The target was a phage tail assembly protein from Pseudomonas.

Target sequence: MNISVNAETYPNERPKWLLVTDSGVTITLSTPSEMNGVKSDKIVMRSPTVREVRACQQAHPNDELAVDAMLFASLASIGENDLMGLTLKDYERVKSGYFRMVEEDDV

Starting nanobody, numbered sequentially along the chain: QLQLVESGGGLVQAGGSMRLSCAASGSVSTSSMGWHRQAPGKQRELVAAIQALLTRYDDSVKGRFTISRDNTKNTVYLQMNSLKVEDTAVYYCARYERGLYYRTYYWGQGTQVTVSS

Predicted starting complex, target first:
């Protein structure tokens, strides 16, 4: 076997504000926010399909931030305005949750 | 065994174009992979990535560089257009894996890109 890579491994325990389930993630916000007309400190995002991700990319072919916003709002079943109303800290939690649920595997 | 083999680097004049390739073992269709670069005396920095199917670019390369992949060849590309002298660096292909307890970055050997004025 030939190995042509260097590997760097870091601890990556799930943060306390993130619950990963079989069907998606639940994100606890640091600042409760109004979403769908209700103030809540939770966002639940379902797992995306490849079709859903591609659809968002096709809708915004040159705007990665718009793709992210459209996708995350859809997965969370909230409006994009609700998502944009989050603090930047909490938006980063939503982003991190997305990457965690899609990338995490039994490795 | 994971293997990452970069190619395509070299010398190019400013304003020119170059394509880097990273041949990977295994499927790249849903893998999180990217390109990083390290200029002399500087830290390695993200250039472009496909992560969880989403593309990301460093602001300094937006509009000039394009990351893509060809699943039939298990290859990820970085198309670099309108090259500038400040793009001179060693470019590394990376694969990102996330397990339950650990995050692992796999790096290729790197390929030198030199942009002359």
């Amino acid at each position: 076997m030939n190995i042509s890579v260097n590997a760097e491994t870091y601890p990556n325990e799930r943060p306390k504000w993130l619950l990963v389930t079989d069907s998606g993630v639940t994100i606890t916000l640091s600042t409760p926010s109004e979403m769908n007309g209700v103030k809540s400190d939770k966002i639940v995002m379902r797992s995306p399909t490849v079709r859903e991700v591609r659809a968002c990319q096709q809708a915004h072919p040159n705007d990665e931030l718009a793709v992210d916003a459209m996708l995350f709002a859809s997965l969370a079943s909230i409006g994009e305005n609700d998502l944009m109303g989050l603090t930047l800290k909490d938006y980063e939690r939503v982003k991190s949750g997305y990457f965690r649920m899609v990338e995490e595997d039994d490795v | 065994q994971l293997q990452l083999v970069e190619s395509g680097g070299g010398l190019v004049q400013a304003g020119g174009s170059m394509r880097l390739s990273c041949a990977a073992s295994g499927s790249v269709s849903t893998s999180s992979m990217g390109w990083h670069r390290q200029a002399p005396g500087k830290q390695r920095e993200l250039v472009a990535a496909i992560q969880a199917l989403l593309t990301r670019y460093d602001d300094s390369v937006k509009g000039r560089f394009t990351i893509s992949r060809d699943n039939t060849k298990n290859t990820v590309y970085l198309q670099m257009n309108s090259l500038k002298v400040e793009d001179t660096a060693v470019y590394y292909c990376a694969r990102y894996e996330r397990g339950l307890y650990y995050r692992t970055y796999y790096w290729g050997q790197g390929t030198q890109v030199t942009v002359s004025s």

Binding was never measured; every structure and outcome here came from a computational prediction.

## Trial 1: R98L

The CDR3 replacement R98L was predicted to bind worse than the starting design. Arginine had formed a salt bridge with target E103, a hydrogen bond to N12 and a backbone pairing with D105, while also lying against R100 and E104. Leucine kept only the packing on E103. Binder Q51 also lost its hydrogen bond to target E103, which now contacted binder A52.

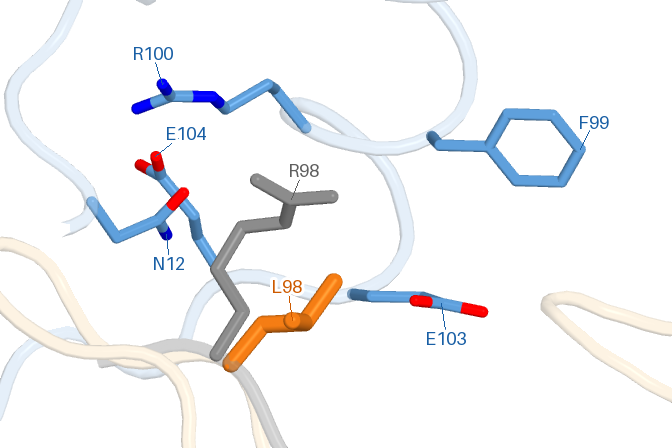
R98L, with the old side chain in gray, the new one in orange and target N12, F99, R100, E103 and E104 in blue. The close-ups each come from a single predicted structure, whose polar contacts are dashed; the text counts only contacts that most of the models share.

## Trial 2: R98Y

R98Y left computed binding about the same. Like leucine, tyrosine gave up the salt bridge, packed against target E103 and brought the same shifts at binder Q51 and A52. However, it preserved the backbone pairing with target D105, which may therefore have mattered more than the charge. Arginine was retained.

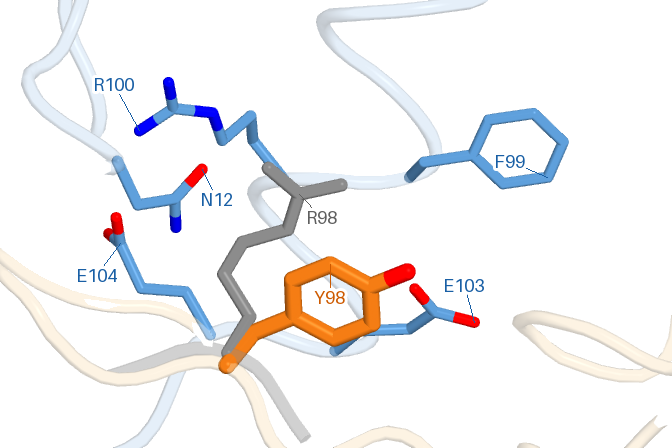
R98Y beside target N12, F99, R100, E103 and E104.

## Trial 3: Q51M

In CDR2, Q51M had a strongly negative predicted effect. Glutamine had rested against target F99 and E103 and hydrogen-bonded to the latter. With methionine, the model could not place the binder reliably. The loss of an amide able to donate to that carboxylate was a plausible cause.

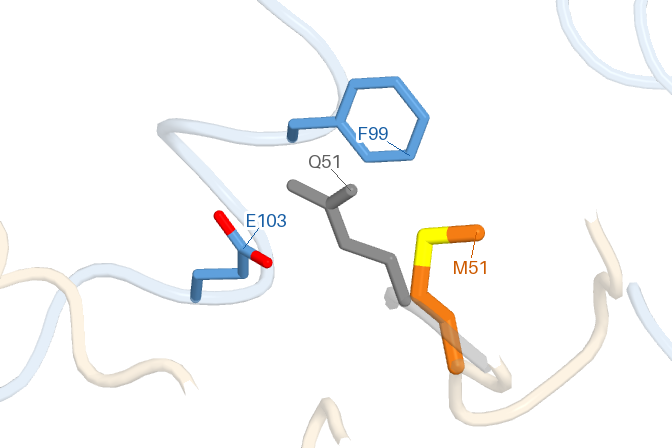
Q51M laid onto the earlier design's pose, with target F99 and E103.

## Trial 4: T104L

The CDR3 replacement T104L made no appreciable difference to predicted binding and was not kept. Threonine's hydrogen bond to target T9 gave way to leucine packing on the same residue, suggesting that either kind of contact could serve here.

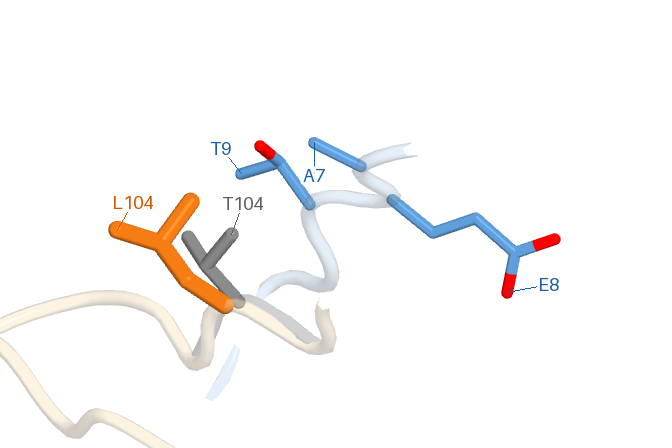
T104L alongside target A7, E8 and T9.

## Trial 5: R103S

Computed binding went down sharply with R103S. This CDR3 arginine had paired its backbone with target Y10 and both packed against and hydrogen-bonded to N12. The serine variant had no dependable binding position. Serine could in principle make the same backbone bond, so the long polar side chain was probably what it lacked.

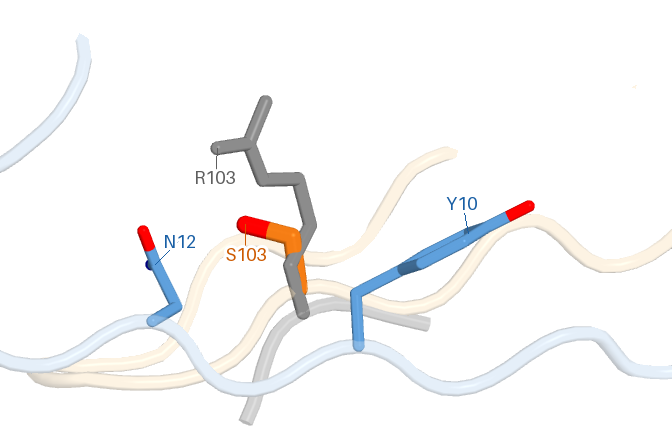
R103S superimposed on the earlier design's pose, with target Y10 and N12.

## Trial 6: L100Y

By the model, L100Y in CDR3 made the nanobody less likely to bind. Leucine had lain against target E104, whereas tyrosine leaned on R14. The larger ring may have fitted the original site poorly, with its new contact failing to compensate.

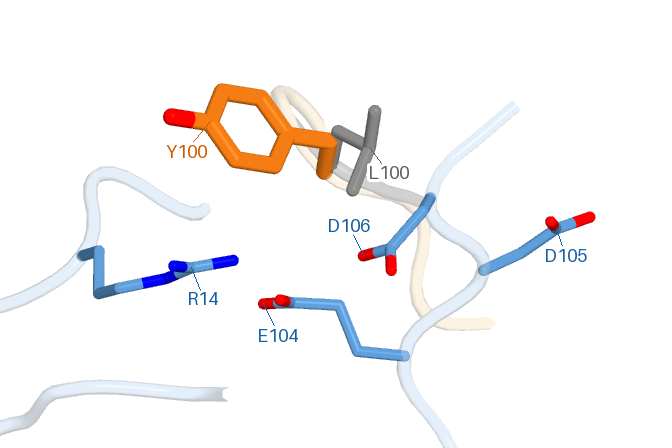
L100Y near target R14, E104, D105 and D106.

## Trial 7: Y106K

Y106K, at the end of CDR3, was expected to hurt binding. Tyrosine had covered target V5 and A7, and the lysine variant yielded no trustworthy complex. These small nonpolar residues probably suited an aromatic ring better than a flexible, charged chain.

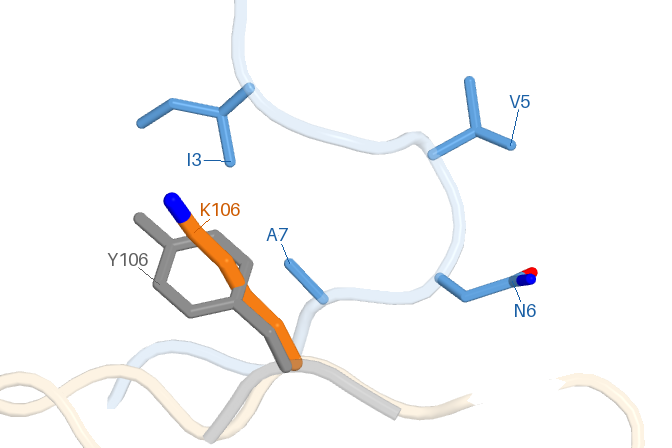
Y106K with target I3, V5, N6 and A7.

## Trial 8: Y102R

The predicted effect of Y102R in CDR3 was negative. Tyrosine had spanned target T9 and P11, while arginine reached only T9. Either the lost proline contact or the added charge could have been responsible, and this trial alone could not separate them.

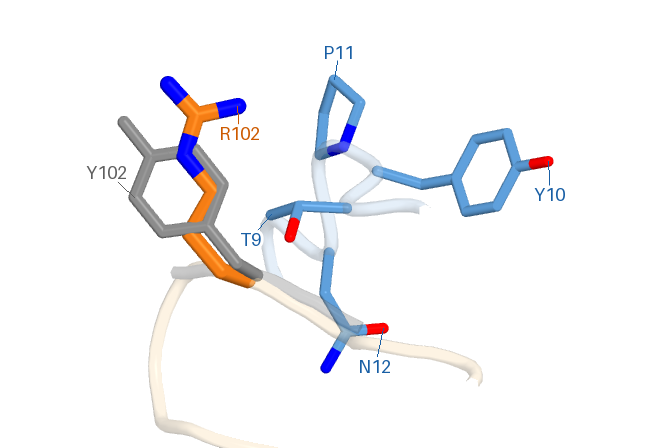
Y102R beside target T9, Y10, P11 and N12.

## Trial 9: T104I

T104I was predicted to bind worse. Threonine had hydrogen-bonded to target T9, and with isoleucine the binder's placement became uncertain. Since leucine had been tolerated, losing the hydroxyl was an insufficient explanation. Isoleucine branches next to the backbone like threonine but is bulkier, and that combination may have fitted badly.

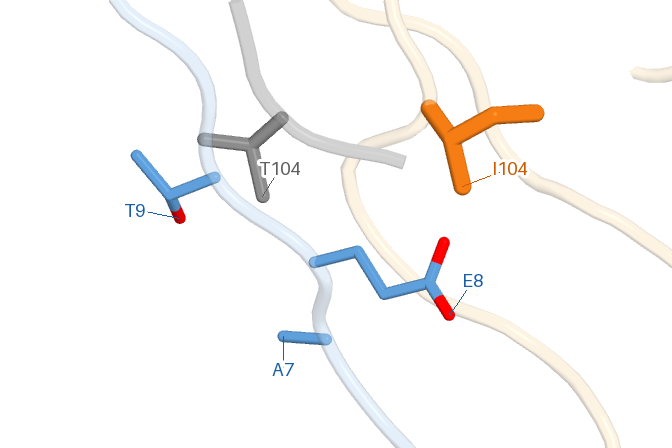
T104I laid onto the earlier design's pose, with target A7, E8 and T9.

## Trial 10: Y105H

With Y105H in CDR3, computed binding fell steeply. Tyrosine had paired with target E8 through the backbone, and the histidine variant could not be positioned with confidence. That backbone contact did not explain such sensitivity to the side chain.

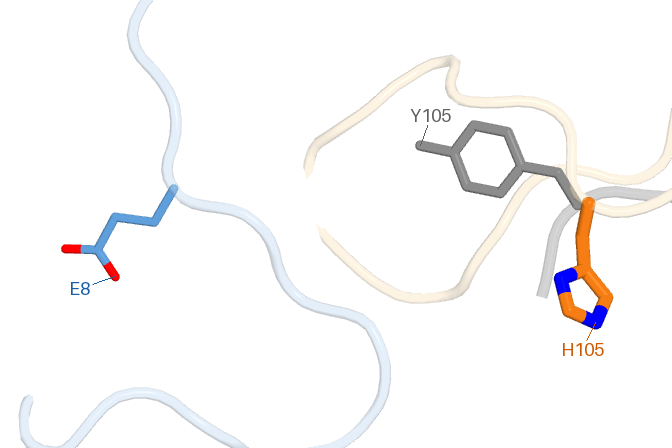
Y105H next to target E8.

## Trial 11: A52V

The model rated the CDR2 variant A52V far less likely to bind. Alanine had nestled among target Y98, F99 and V102, with its backbone hydrogen-bonded to Y98. No reliable arrangement emerged for valine, suggesting that this helical surface had little room beyond a methyl group.

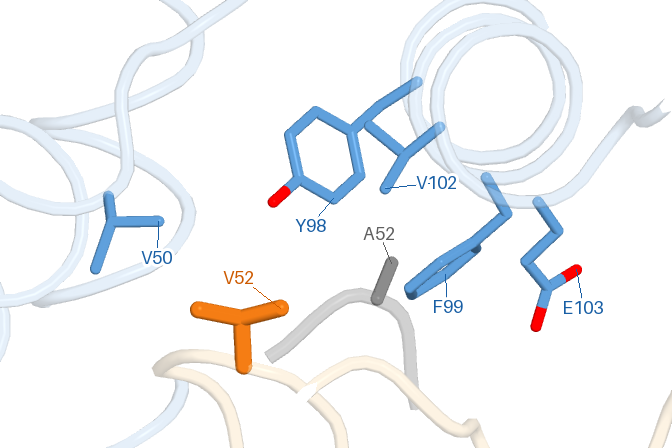
A52V superimposed on the earlier design's pose, with target V50, Y98, F99, V102 and E103.

## Trial 12: Q51E

Q51E was expected to hurt binding severely. Glutamine had contacted target F99 and E103, but the glutamate variant had no convincing placement. Although similar in shape, glutamate would put a negative charge beside E103 in place of a hydrogen-bond donor. Together with Q51M, this pointed to a need for the amide.

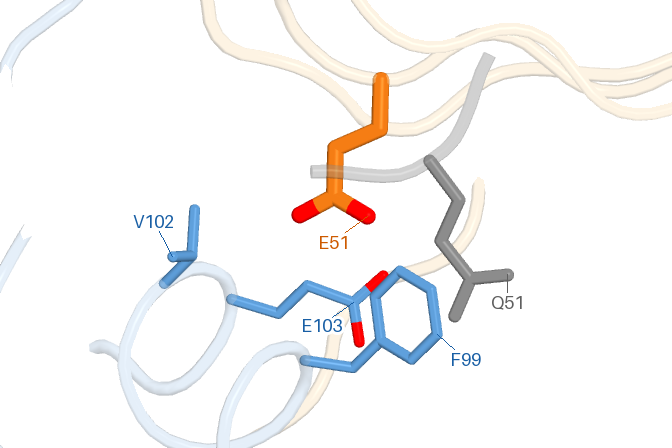
Q51E laid onto the earlier design's pose, with target F99, V102 and E103.

## Trial 13: L100I

Predicted binding was essentially unchanged by L100I, so leucine stayed. Isoleucine preserved the packing against target E104 and added a hydrogen bond from its backbone to target R100, without evident benefit. The position seemed to accept an aliphatic side chain more readily than tyrosine.

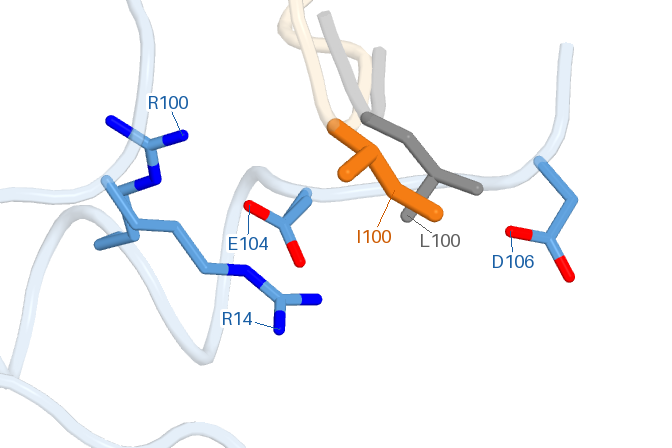
L100I among target R14, R100, E104 and D106.

## Trial 14: Y101F

Computed binding went down with Y101F in CDR3. Both residues made the same backbone pairing with target N12, so the contacts left the decline unexplained. As only the hydroxyl had been removed, a polar group may have been useful here.

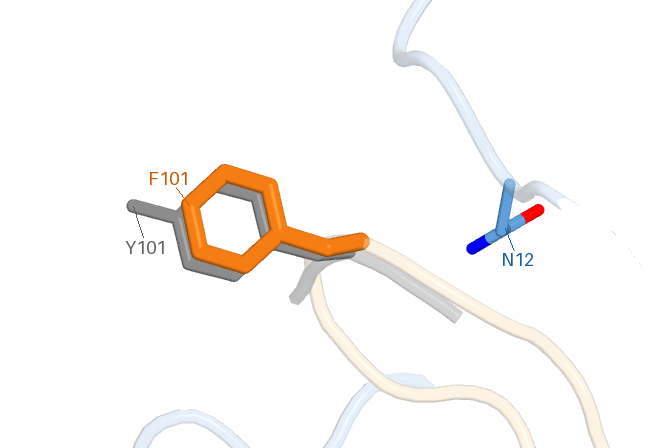
Y101F beside target N12.

## Trial 15: Y57H

Y57H in CDR2 was predicted to bind better, and the variant replaced the starting sequence as the best design so far. Tyrosine had only grazed target E64. Histidine hydrogen-bonded to it through both backbone and side chain, and binder T55 gained a hydrogen bond to it too. The smaller polar ring may have let the loop settle closer to the carboxylate.

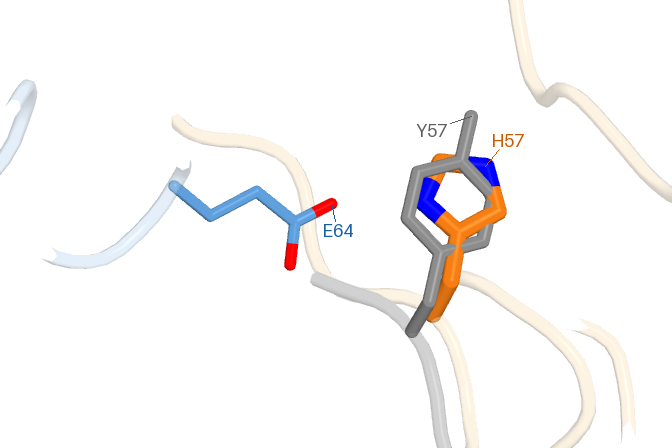
Y57H next to target E64.

## Trial 16: S32T

Added to the Y57H design, S32T in CDR1 had a large negative predicted effect and was dropped. Serine had hydrogen-bonded to target E103 in the starting complex but by now hardly reached it, and threonine was similarly marginal. Elsewhere, binder Y102 lost its packing on target P11, and the backbone of binder G99 gained a hydrogen bond to target N12. The extra methyl may have disturbed CDR3, though these changes did not account for the size of the effect.

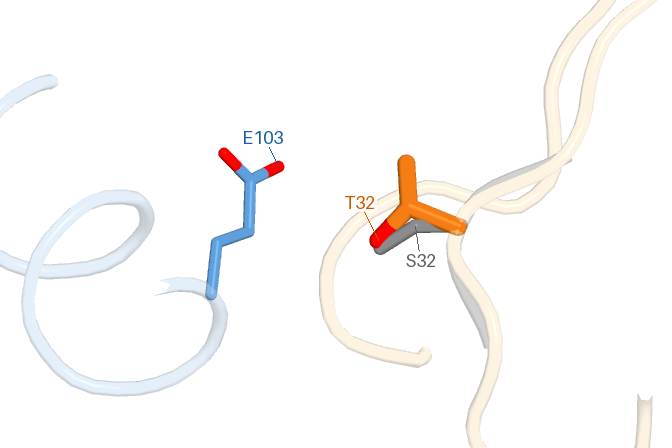
S32T near target E103.

## Trial 17: Y101H

Computed binding went up when Y101H joined Y57H, making this the best design so far. Histidine kept the backbone pairing with target N12 and added packing and a hydrogen bond to E13. The backbone of binder L100 also gained a hydrogen bond to target R100. Taken with Y101F, this suggested a preference for a polar ring, with histidine better placed than tyrosine to engage the glutamate.

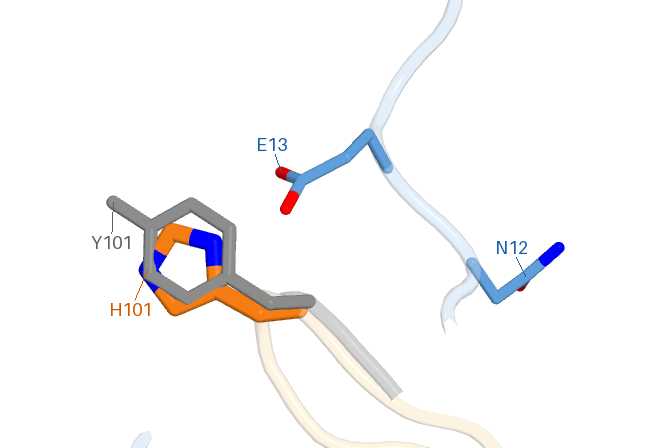
Y101H with target N12 and E13.

## Trial 18: Y102L

Against the design carrying both histidines, Y102L was about neutral in the prediction and was not adopted. Leucine held on to target T9 but lost P11, just as arginine had. Arginine's charge or shape was thus a likelier cause of its penalty than the missing proline contact, although the two trials began from different designs.

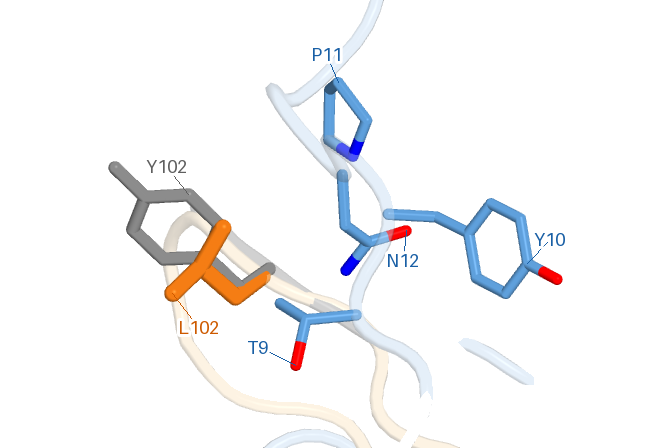
Y102L alongside target T9, Y10, P11 and N12.

## The final design and the target's preferences

The best design overall carried Y57H and Y101H. It was predicted to bind far better than the start, and its interface was modelled with confidence.

Final sequence: QLQLVESGGGLVQAGGSMRLSCAASGSVSTSSMGWHRQAPGKQRELVAAIQALLTRHDDSVKGRFTISRDNTKNTVYLQMNSLKVEDTAVYYCARYERGLHYRTYYWGQGTQVTVSS

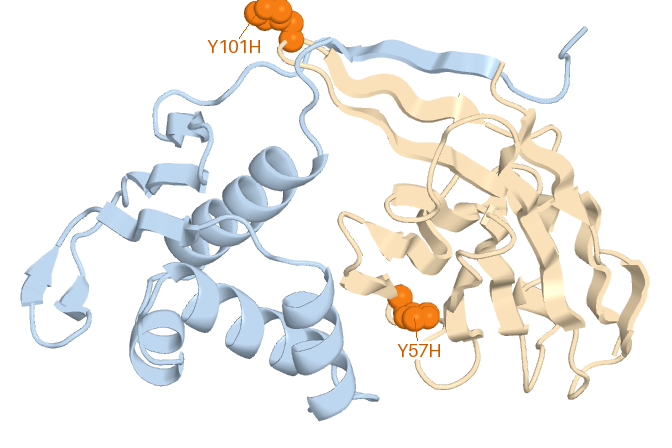
The whole final complex, with the target in pale blue, the binder in pale orange and the Y57H and Y101H side chains as orange spheres.

The predictions favored a binder that paired with the target's N-terminal strand while packing against its helices. Along the strand, binder H101, R103, Y105 and framework W107 made backbone hydrogen bonds with target N12, Y10, E8 and N6, respectively. Side chains still mattered: the model preferred arginine to serine at binder position 103, where it bridged to target E103 in the final complex, and tyrosine to the alternatives tried at 105 and 106.

On the helices, the predictions favored an amide at binder position 51 and a very small side chain at 52. Binder L54 lay against target L71, F72, Y98 and F99, though it was never varied. Both predicted gains came from histidines, at 57 and 101, that hydrogen-bonded to target glutamates.

The model tolerated tyrosine at binder position 98, isoleucine at 100 and leucine at 102 or 104. It argued against extra bulk at 32 or 52, methionine or glutamate at 51, and the positively charged replacements at 102 and 106, as well as R98L, L100Y, Y101F and T104I.